Interviewer: The binder covers a largely helical surface, where greasy side chains lie among charged ones, on a DksA/TraR C4-type zinc finger domain-containing protein from unclassified Acidobacteriota.

The target sequence is: MYRTLLLNKKAEFLVALGINFRHLAETQAAGVDPEQLLHEESLRLRLNRVLYNQLRQVEAALDRLDMGEYGECPACGAPIAHKRLQAVPWAKYCLACQETISSLHSAELVGVGEGD

The starting design, a 93-residue minibinder, is: MEEILKNYEKRKDKAPEVIEEAVKEFEKMVKVLEKDEKLKYFAENLKDEIDFAKEFKNDKDFYKFIFKGFQIFYKLYILYKNNLIKKIKKLEQ

Predicted complex (target, then binder):
């Protein structure tokens, strides 16, 4: 069940990546000012960055399936809720640990901007 | 660099090796680019492309996307350099 869901998500992200590369190739033919071109392409390059990260997470989840480690949070050892895995099949952490990790990243950004 | 990227279609049987060659060249490029504030985001996106290539160099489902990504980054860099050369020549006039 989860392997098929992950493979379907992988295919979805690869299709999106192919579409994005096609748009990047098409925009390069116009003789546009290169600084303007880099600005306009930065949005598409940023989308590629998001898609690459999503693909990394899907591949890591497939590896966890192959190793028999899928569905177990590596931070606390607790099982990841079935409802969470159905919504986010590439989830690595249980919701509690994921929220803690996300909170630590937010605290780092706030601390740098505020405390200095 | 352009020879590495052009040779992909001729060397598909050695795609992991060609990807590693490209990674080495683009890593050098990133070190130069990240020092320039105008190219900061371009360099960050190129780093992401390099990391993706290194992670998936042995997965042939991704080979086409890896090489296409490198080709786009190289083309954008060349366009930028050519604009810089034209700007310098214009100022000399």
């Amino acid at each position: 069940m989860y392997r098929t869901l992950l493979l379907n998500k992988k295919a979805e992200f690869l299709v999106a990546l192919g579409i994005n590369f096609r748009h990047l190739a098409e925009t390069q033919a116009a003789g546009v000012d290169p600084e303007q071109l880099l600005h306009e392409e930065s949005l598409r390059l940023r989308l590629n960055r998001v898609l690459y990260n999503q693909l990394r997470q899907v591949e890591a989840a497939l590896d966890r399936l192959d190793m028999g480690e899928y569905g177990e949070c590596p931070a606390c050892g607790a099982p990841i809720a079935h409802k969470r895995l159905q919504a986010v099949p590439w989830a690595k952490y249980c919701l509690a640990c994921q929220e803690t990790i996300s909170s630590l990243h937010s605290a780092e950004l706030v601390g740098v901007g505020e405390g200095d | 660099m352009e020879e590495i990227l052009k040779n992909y279609e001729k060397r598909k049987d050695k795609a992991p090796e060609v990807i590693e060659e490209a990674v080495k060249e683009f890593e050098k490029m990133v070190k130069v680019l990240e020092k320039d504030e105008k190219l900061k985001y371009f360099a960050e996106n190129l780093k992401d492309e390099i990391d993706f290539a290194k992670e998936f160099k042995n997965d042939k489902d991704f080979y086409k996307f890896i090489f296409k990504g490198f080709q786009i980054f190289y083309k954008l860099y060349i366009l930028y350099k050519n604009n810089l050369i034209k700007k310098i020549k214009k100022l000399e006039q």

How does it sit?

Designer: Mainly with its third and fourth helices against the target. Every structure and outcome here is a computed prediction, untested by experiment.

Interviewer: Binder Glu55, in helix 3, rests against target Arg56 and forms a salt bridge with it. What does Glu55→Asp do?

Designer: Predicted binding is about the same, so the starting design stays. The shorter aspartate keeps the salt bridge, suggesting that charge matters more than length.

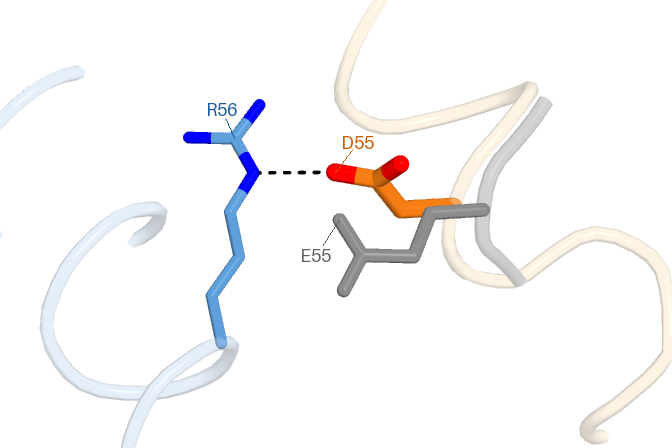
Glu55→Asp beside target Arg56, with the old side chain gray, the new one orange and target residues blue. These views use one predicted model apiece and draw its polar contacts as dashes; the description keeps to bonds found in a majority of the models.

Interviewer: In helix 4, binder Lys75 hydrogen-bonds to target Gln28 and lies against it. What about Lys75→Asp?

Designer: Predicted binding is weaker, and the binder has no reliable placement. Aspartate may lack the reach and the hydrogen-bond donor that lysine offers.

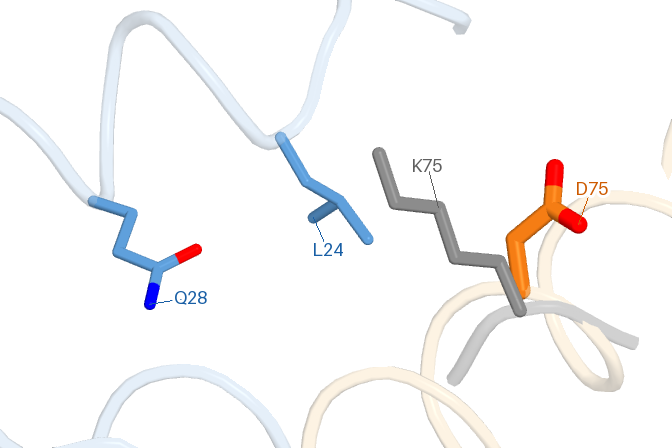
Lys75→Asp with target Leu24 and Gln28.

Interviewer: Also in helix 4, binder Phe62 contacts target Lys10, Leu55 and Glu59, while binder Ile72 meets target Phe21 and Leu24. Suppose we combine Phe62→Ala and Ile72→Glu?

Designer: That weakens predicted binding and leaves the pose uncertain. Removing a large ring or putting a charge against greasy residues could each be responsible.

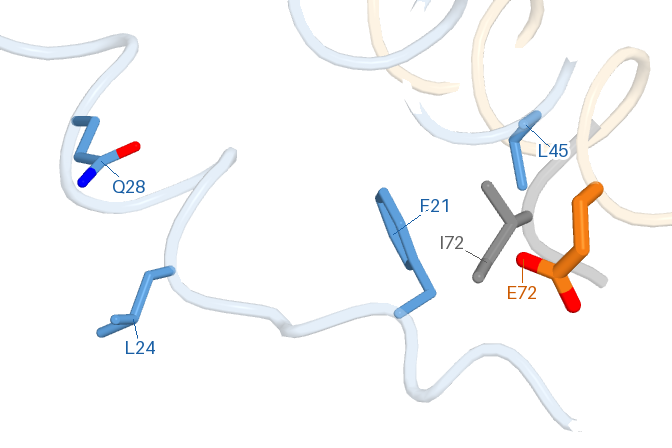
Ile72→Glu with target Phe21, Leu24, Gln28 and Leu45.

Interviewer: Binder Phe52, in helix 3, leans on target Tyr52. How does Phe52→Leu fare?

Designer: Binding is predicted to be weaker, with no dependable pose. Leucine's shape may fit poorly here, but there are no trustworthy contacts to show it.

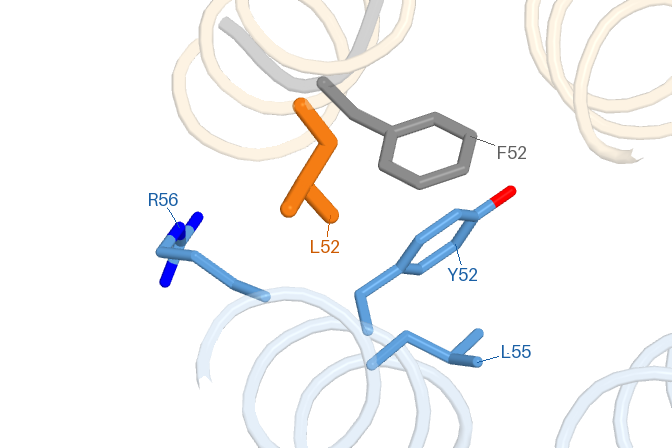
Phe52→Leu with target Tyr52, Leu55 and Arg56.

Interviewer: Binder Tyr41, in helix 3, has no consistent partner, and binder Phe65, in helix 4, covers target Leu14, Leu17 and Phe21. What comes of Tyr41→Leu with Phe65→Val?

Designer: Predicted binding is much stronger, making this the best design so far. Leu41 meets target Ser42, Leu43 and Arg46, while Val65 retains target Leu17. Binder Asn45 gains a hydrogen bond to the backbone of target Ser42, binder Phe52 reaches target Leu17, and binder Asp48 settles against target Tyr52. The smaller side chains may let the helices seat better, though neither substitution can be credited alone.

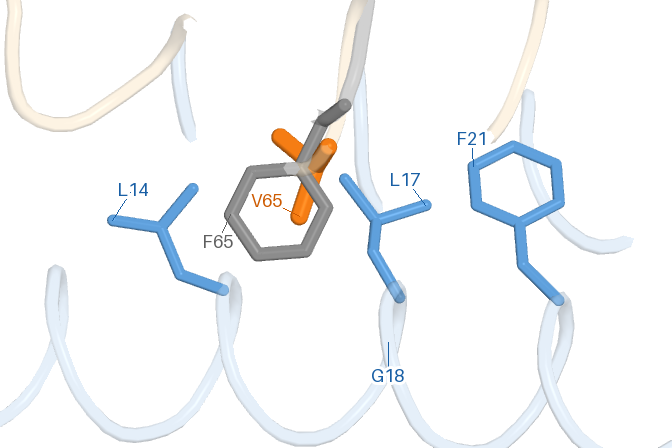
Phe65→Val with target Leu14, Leu17, Gly18 and Phe21.

Interviewer: In that design, binder Lys38 in helix 3 forms a salt bridge with target Glu35. And with Lys38→Ser?

Designer: Predicted binding weakens. Serine finds no lasting partner, and several contacts elsewhere disappear. The long, positive side chain probably helps hold this edge down.

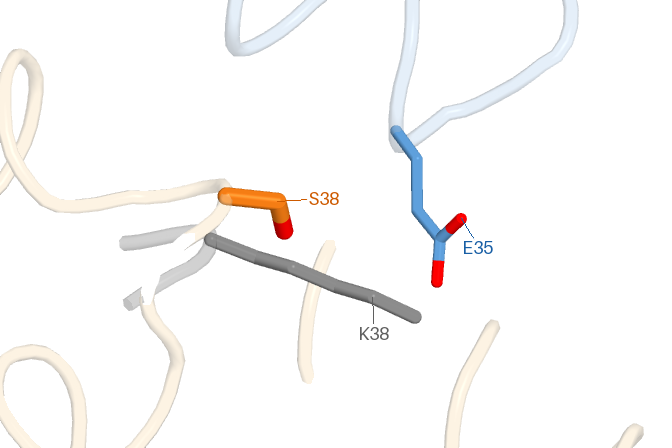
Lys38→Ser beside target Glu35.

Interviewer: Binder Asp59, in the loop between the two helices, pairs with target Lys10 but sits near the like charge of target Glu59. What happens with Asp59→Trp?

Designer: The prediction is far weaker binding, without a settled pose. Losing the salt bridge and adding bulk to the loop may outweigh any relief from repulsion.

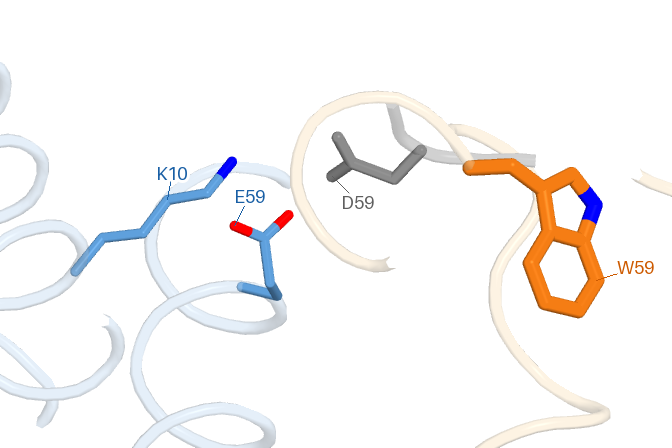
Asp59→Trp, laid onto the earlier design's pose, with target Lys10 and Glu59.

Interviewer: Binder Phe56, in helix 3, lies against target Arg56 and Glu59, and binder Val65 touches target Leu17. What of Phe56→Tyr plus Val65→Phe?

Designer: Together they give weaker predicted binding. Tyr56 keeps the same partners and Phe65 adds target Leu14, but binder Phe52 loses target Leu17 and Leu55. The restored ring may crowd its neighbour, although the tyrosine could also contribute.

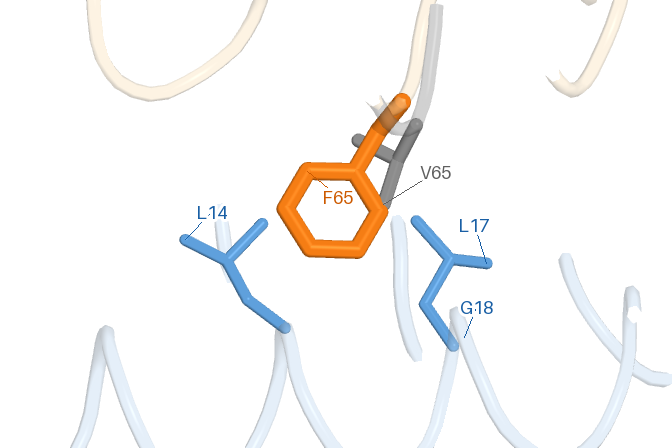
Val65→Phe with target Leu14, Leu17 and Gly18.

Interviewer: In the best design so far, binder Phe52 touches target Leu17, Tyr52 and Leu55. How about Phe52→Ile?

Designer: Predicted binding is essentially unchanged, and phenylalanine stays. Isoleucine holds target Tyr52 and trades the leucines for target Arg56. A ring therefore seems dispensable. The contacts don't explain why leucine fared differently, and it was placed in a different background.

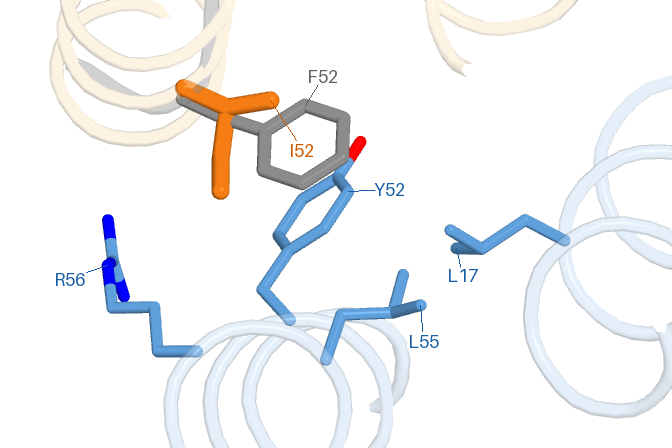
Phe52→Ile with target Leu17, Tyr52, Leu55 and Arg56.

Interviewer: Binder Phe62 now spans target Lys10, Leu14, Leu55 and Glu59. What does Phe62→Leu give?

Designer: Weaker predicted binding. Leucine keeps target Lys10 and Leu14 but loses the others, so the ring's breadth probably serves to bridge these two stretches of the target.

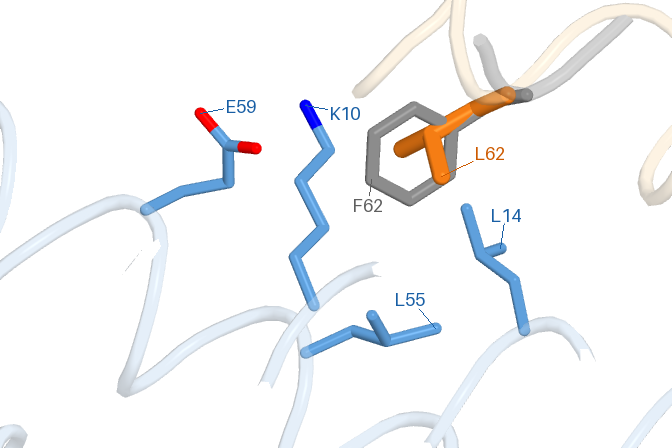
Phe62→Leu with target Lys10, Leu14, Leu55 and Glu59.

Interviewer: Next door, binder Asp61 nestles against target Lys10 in a salt bridge. And Asp61→Tyr?

Designer: Predicted binding is much weaker, and the binder cannot be placed with confidence. As at binder position 59, a small acid seems to suit that lysine far better than a bulky ring.

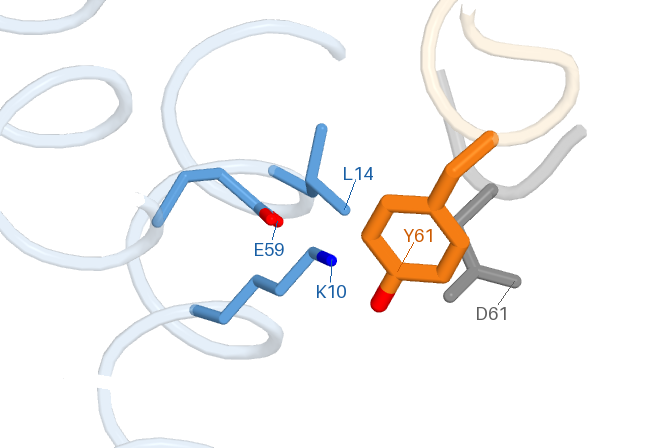
Asp61→Tyr with target Lys10, Leu14 and Glu59.

Interviewer: Binder Phe73, in helix 4, rests on target Leu45. What follows from Phe73→Met?

Designer: Binding is expected to be weaker. Methionine still touches target Leu45, while binder Asp48 shifts from target Tyr52 to Arg49. A rigid ring may support the interface better, but the contacts give no clear explanation.

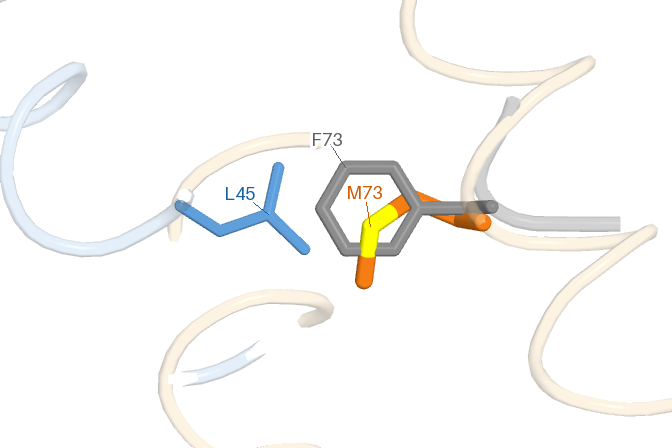
Phe73→Met beside target Leu45.

Interviewer: Back to binder Glu55 and its salt bridge with target Arg56. What about Glu55→Arg?

Designer: Reversing the charge weakens predicted binding. The bridge is gone, and the new arginine only grazes target Glu59. Since aspartate was tolerated, negative charge appears to be what counts.

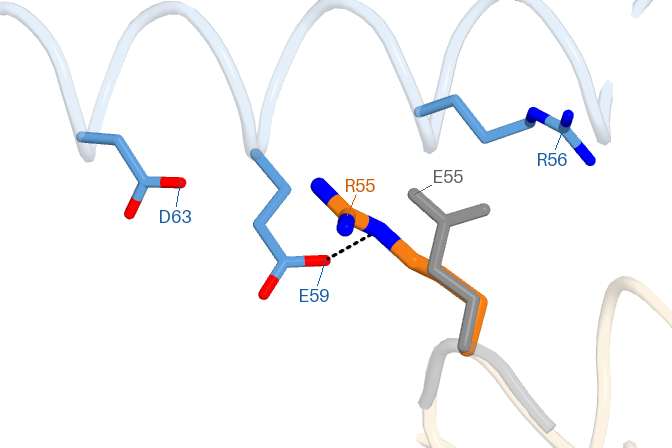
Glu55→Arg with target Arg56, Glu59 and Asp63.

Interviewer: Binder Ile72 sits against target Phe21, Leu24 and Ala25. How does Ile72→Val do?

Designer: Predicted binding is stronger, and this becomes the best design so far. Valine retains only target Phe21 in this model, so extra contact is not the explanation. A smaller greasy side chain may simply fit more comfortably.

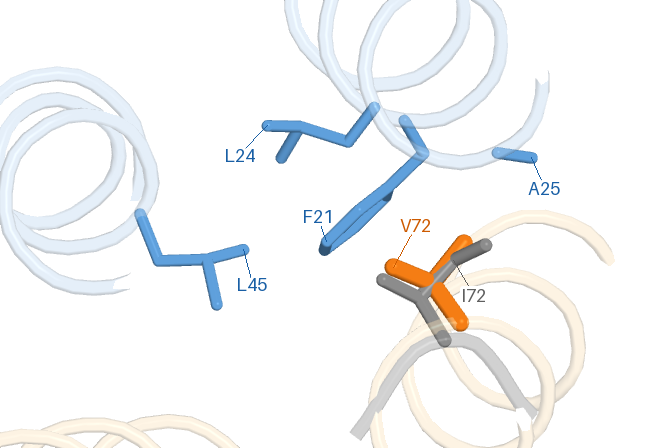
Ile72→Val with target Phe21, Leu24, Ala25 and Leu45.

Interviewer: Binder Phe52 still meets target Leu17, Tyr52 and Leu55, and binder Leu76, in helix 4, touches target Glu41. What if we pair Phe52→Leu with Leu76→Glu?

Designer: The pair makes predicted binding far weaker. Leu52 keeps only target Tyr52, while Glu76 touches target Leu38 and sits near the like charge of target Glu41. Binder Lys87 also loses its salt bridge to target Asp33. Repulsion is plausible, but leucine at 52 was already unfavorable alone, so both may contribute.

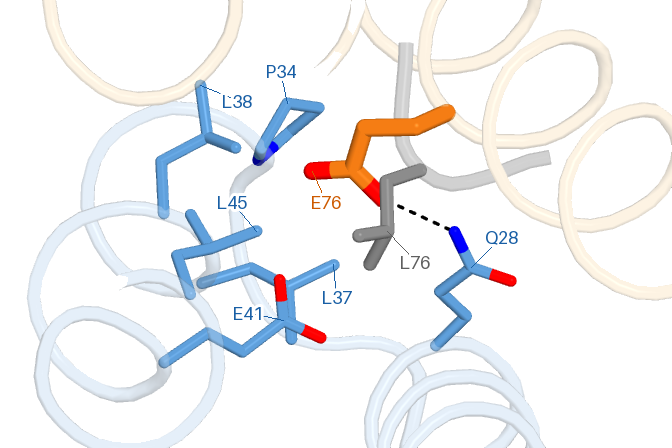
Leu76→Glu with target Pro34, Leu37, Leu38, Glu41 and Leu45.

Interviewer: Binder Glu44, in helix 3, forms a salt bridge with target Arg46, and binder Gly69, in helix 4, just brushes target Phe21. What do Glu44→Leu and Gly69→Glu do?

Designer: Much weaker binding is predicted, with no credible pose. One substitution removes a charge pair, and the other puts an acid in what is probably a tight, greasy space. Their effects cannot be separated.

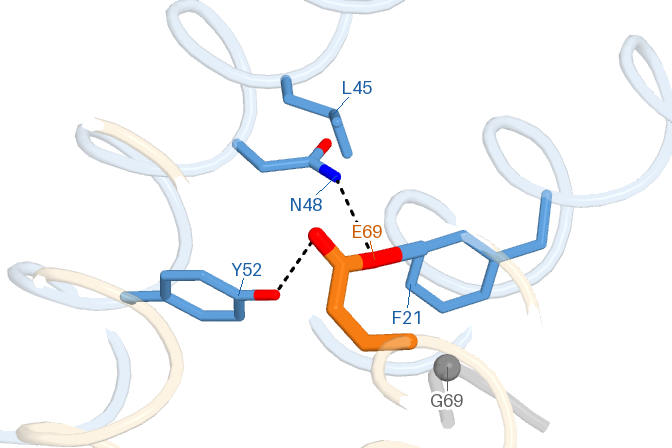
Gly69→Glu with target Phe21, Leu45, Asn48 and Tyr52.

Interviewer: Binder Glu49, in helix 3, hydrogen-bonds to target Tyr52. What about Glu49→Phe?

Designer: Predicted binding strengthens, so this is now the best design so far. The ring contacts both target Phe21 and Tyr52, and binder Phe42 and Leu76 pick up target Leu45. Filling the space between two aromatics is probably worth more than the lost hydrogen bond.

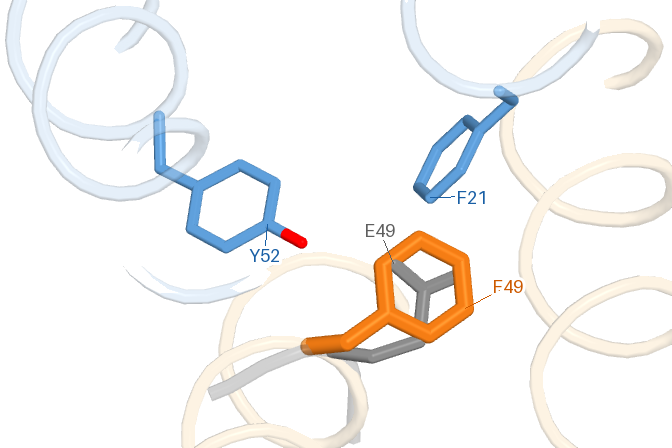
Glu49→Phe with target Phe21 and Tyr52.

Interviewer: Binder Lys68, in helix 4, lies along target Phe21. And Lys68→Glu?

Designer: Predicted binding holds roughly level, so lysine stays. Glutamate keeps target Phe21 and gains a salt bridge with target Arg22. That may be offset by binder Lys64 nearing the same arginine, and by binder Leu76 losing target Thr27 and Leu45.

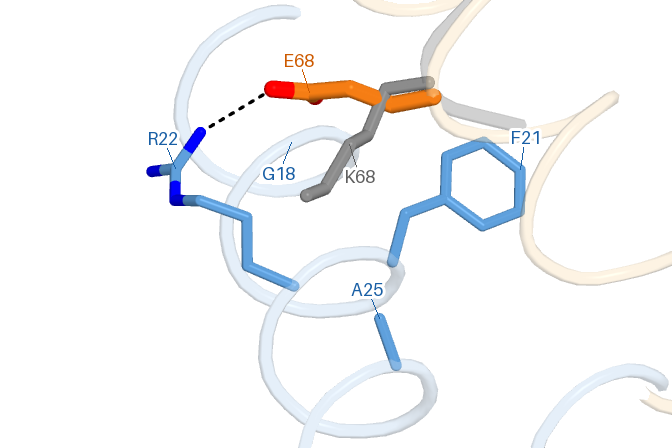
Lys68→Glu with target Gly18, Phe21, Arg22 and Ala25.

Interviewer: Which design is best overall?

Designer: The one carrying Tyr41→Leu, Phe65→Val, Ile72→Val and Glu49→Phe. Its predicted binding is far stronger than the starting design's, and its interface is modelled with confidence.

Its sequence is: MEEILKNYEKRKDKAPEVIEEAVKEFEKMVKVLEKDEKLKLFAENLKDFIDFAKEFKNDKDFYKVIFKGFQVFYKLYILYKNNLIKKIKKLEQ

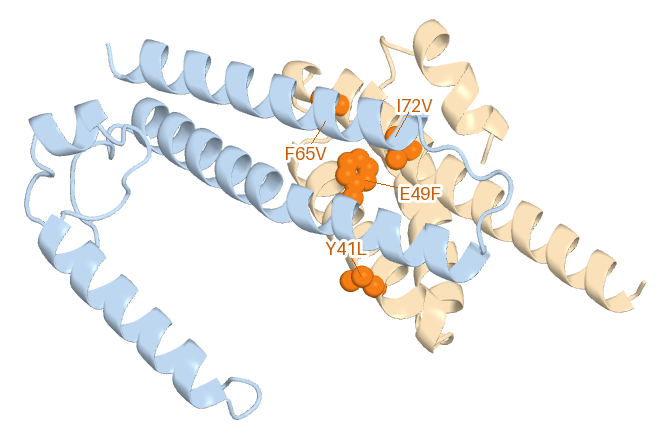
The final complex, with the target pale blue, the binder pale orange and side chains that differ from the start as orange spheres.

Interviewer: So what does this target want from a binder?

Designer: The predictions favor a greasy centre with carefully sized side chains. That means phenylalanine at binder 49 between target Phe21 and Tyr52, at 62 across target Leu14 and Leu55, and at 73 on target Leu45, with phenylalanine or isoleucine at 52. Valine is favored at binder 72 facing target Phe21, and the pairing of valine at 65 with leucine at 41 is favored as a unit.

Around that centre, they favor complementary charges: aspartates at binder 59 and 61 for target Lys10, an acid at 55 for target Arg56, and lysine at 38 for target Glu35. Lysine is also preferred to aspartate at binder 75, while 68 accepts either charge.

They argue against bulky rings in place of the acids beside target Lys10, arginine at binder 55, and leucine at 52 or 62. Acids at binder 69, 72 and 76 also look best avoided, though each appears only alongside another substitution.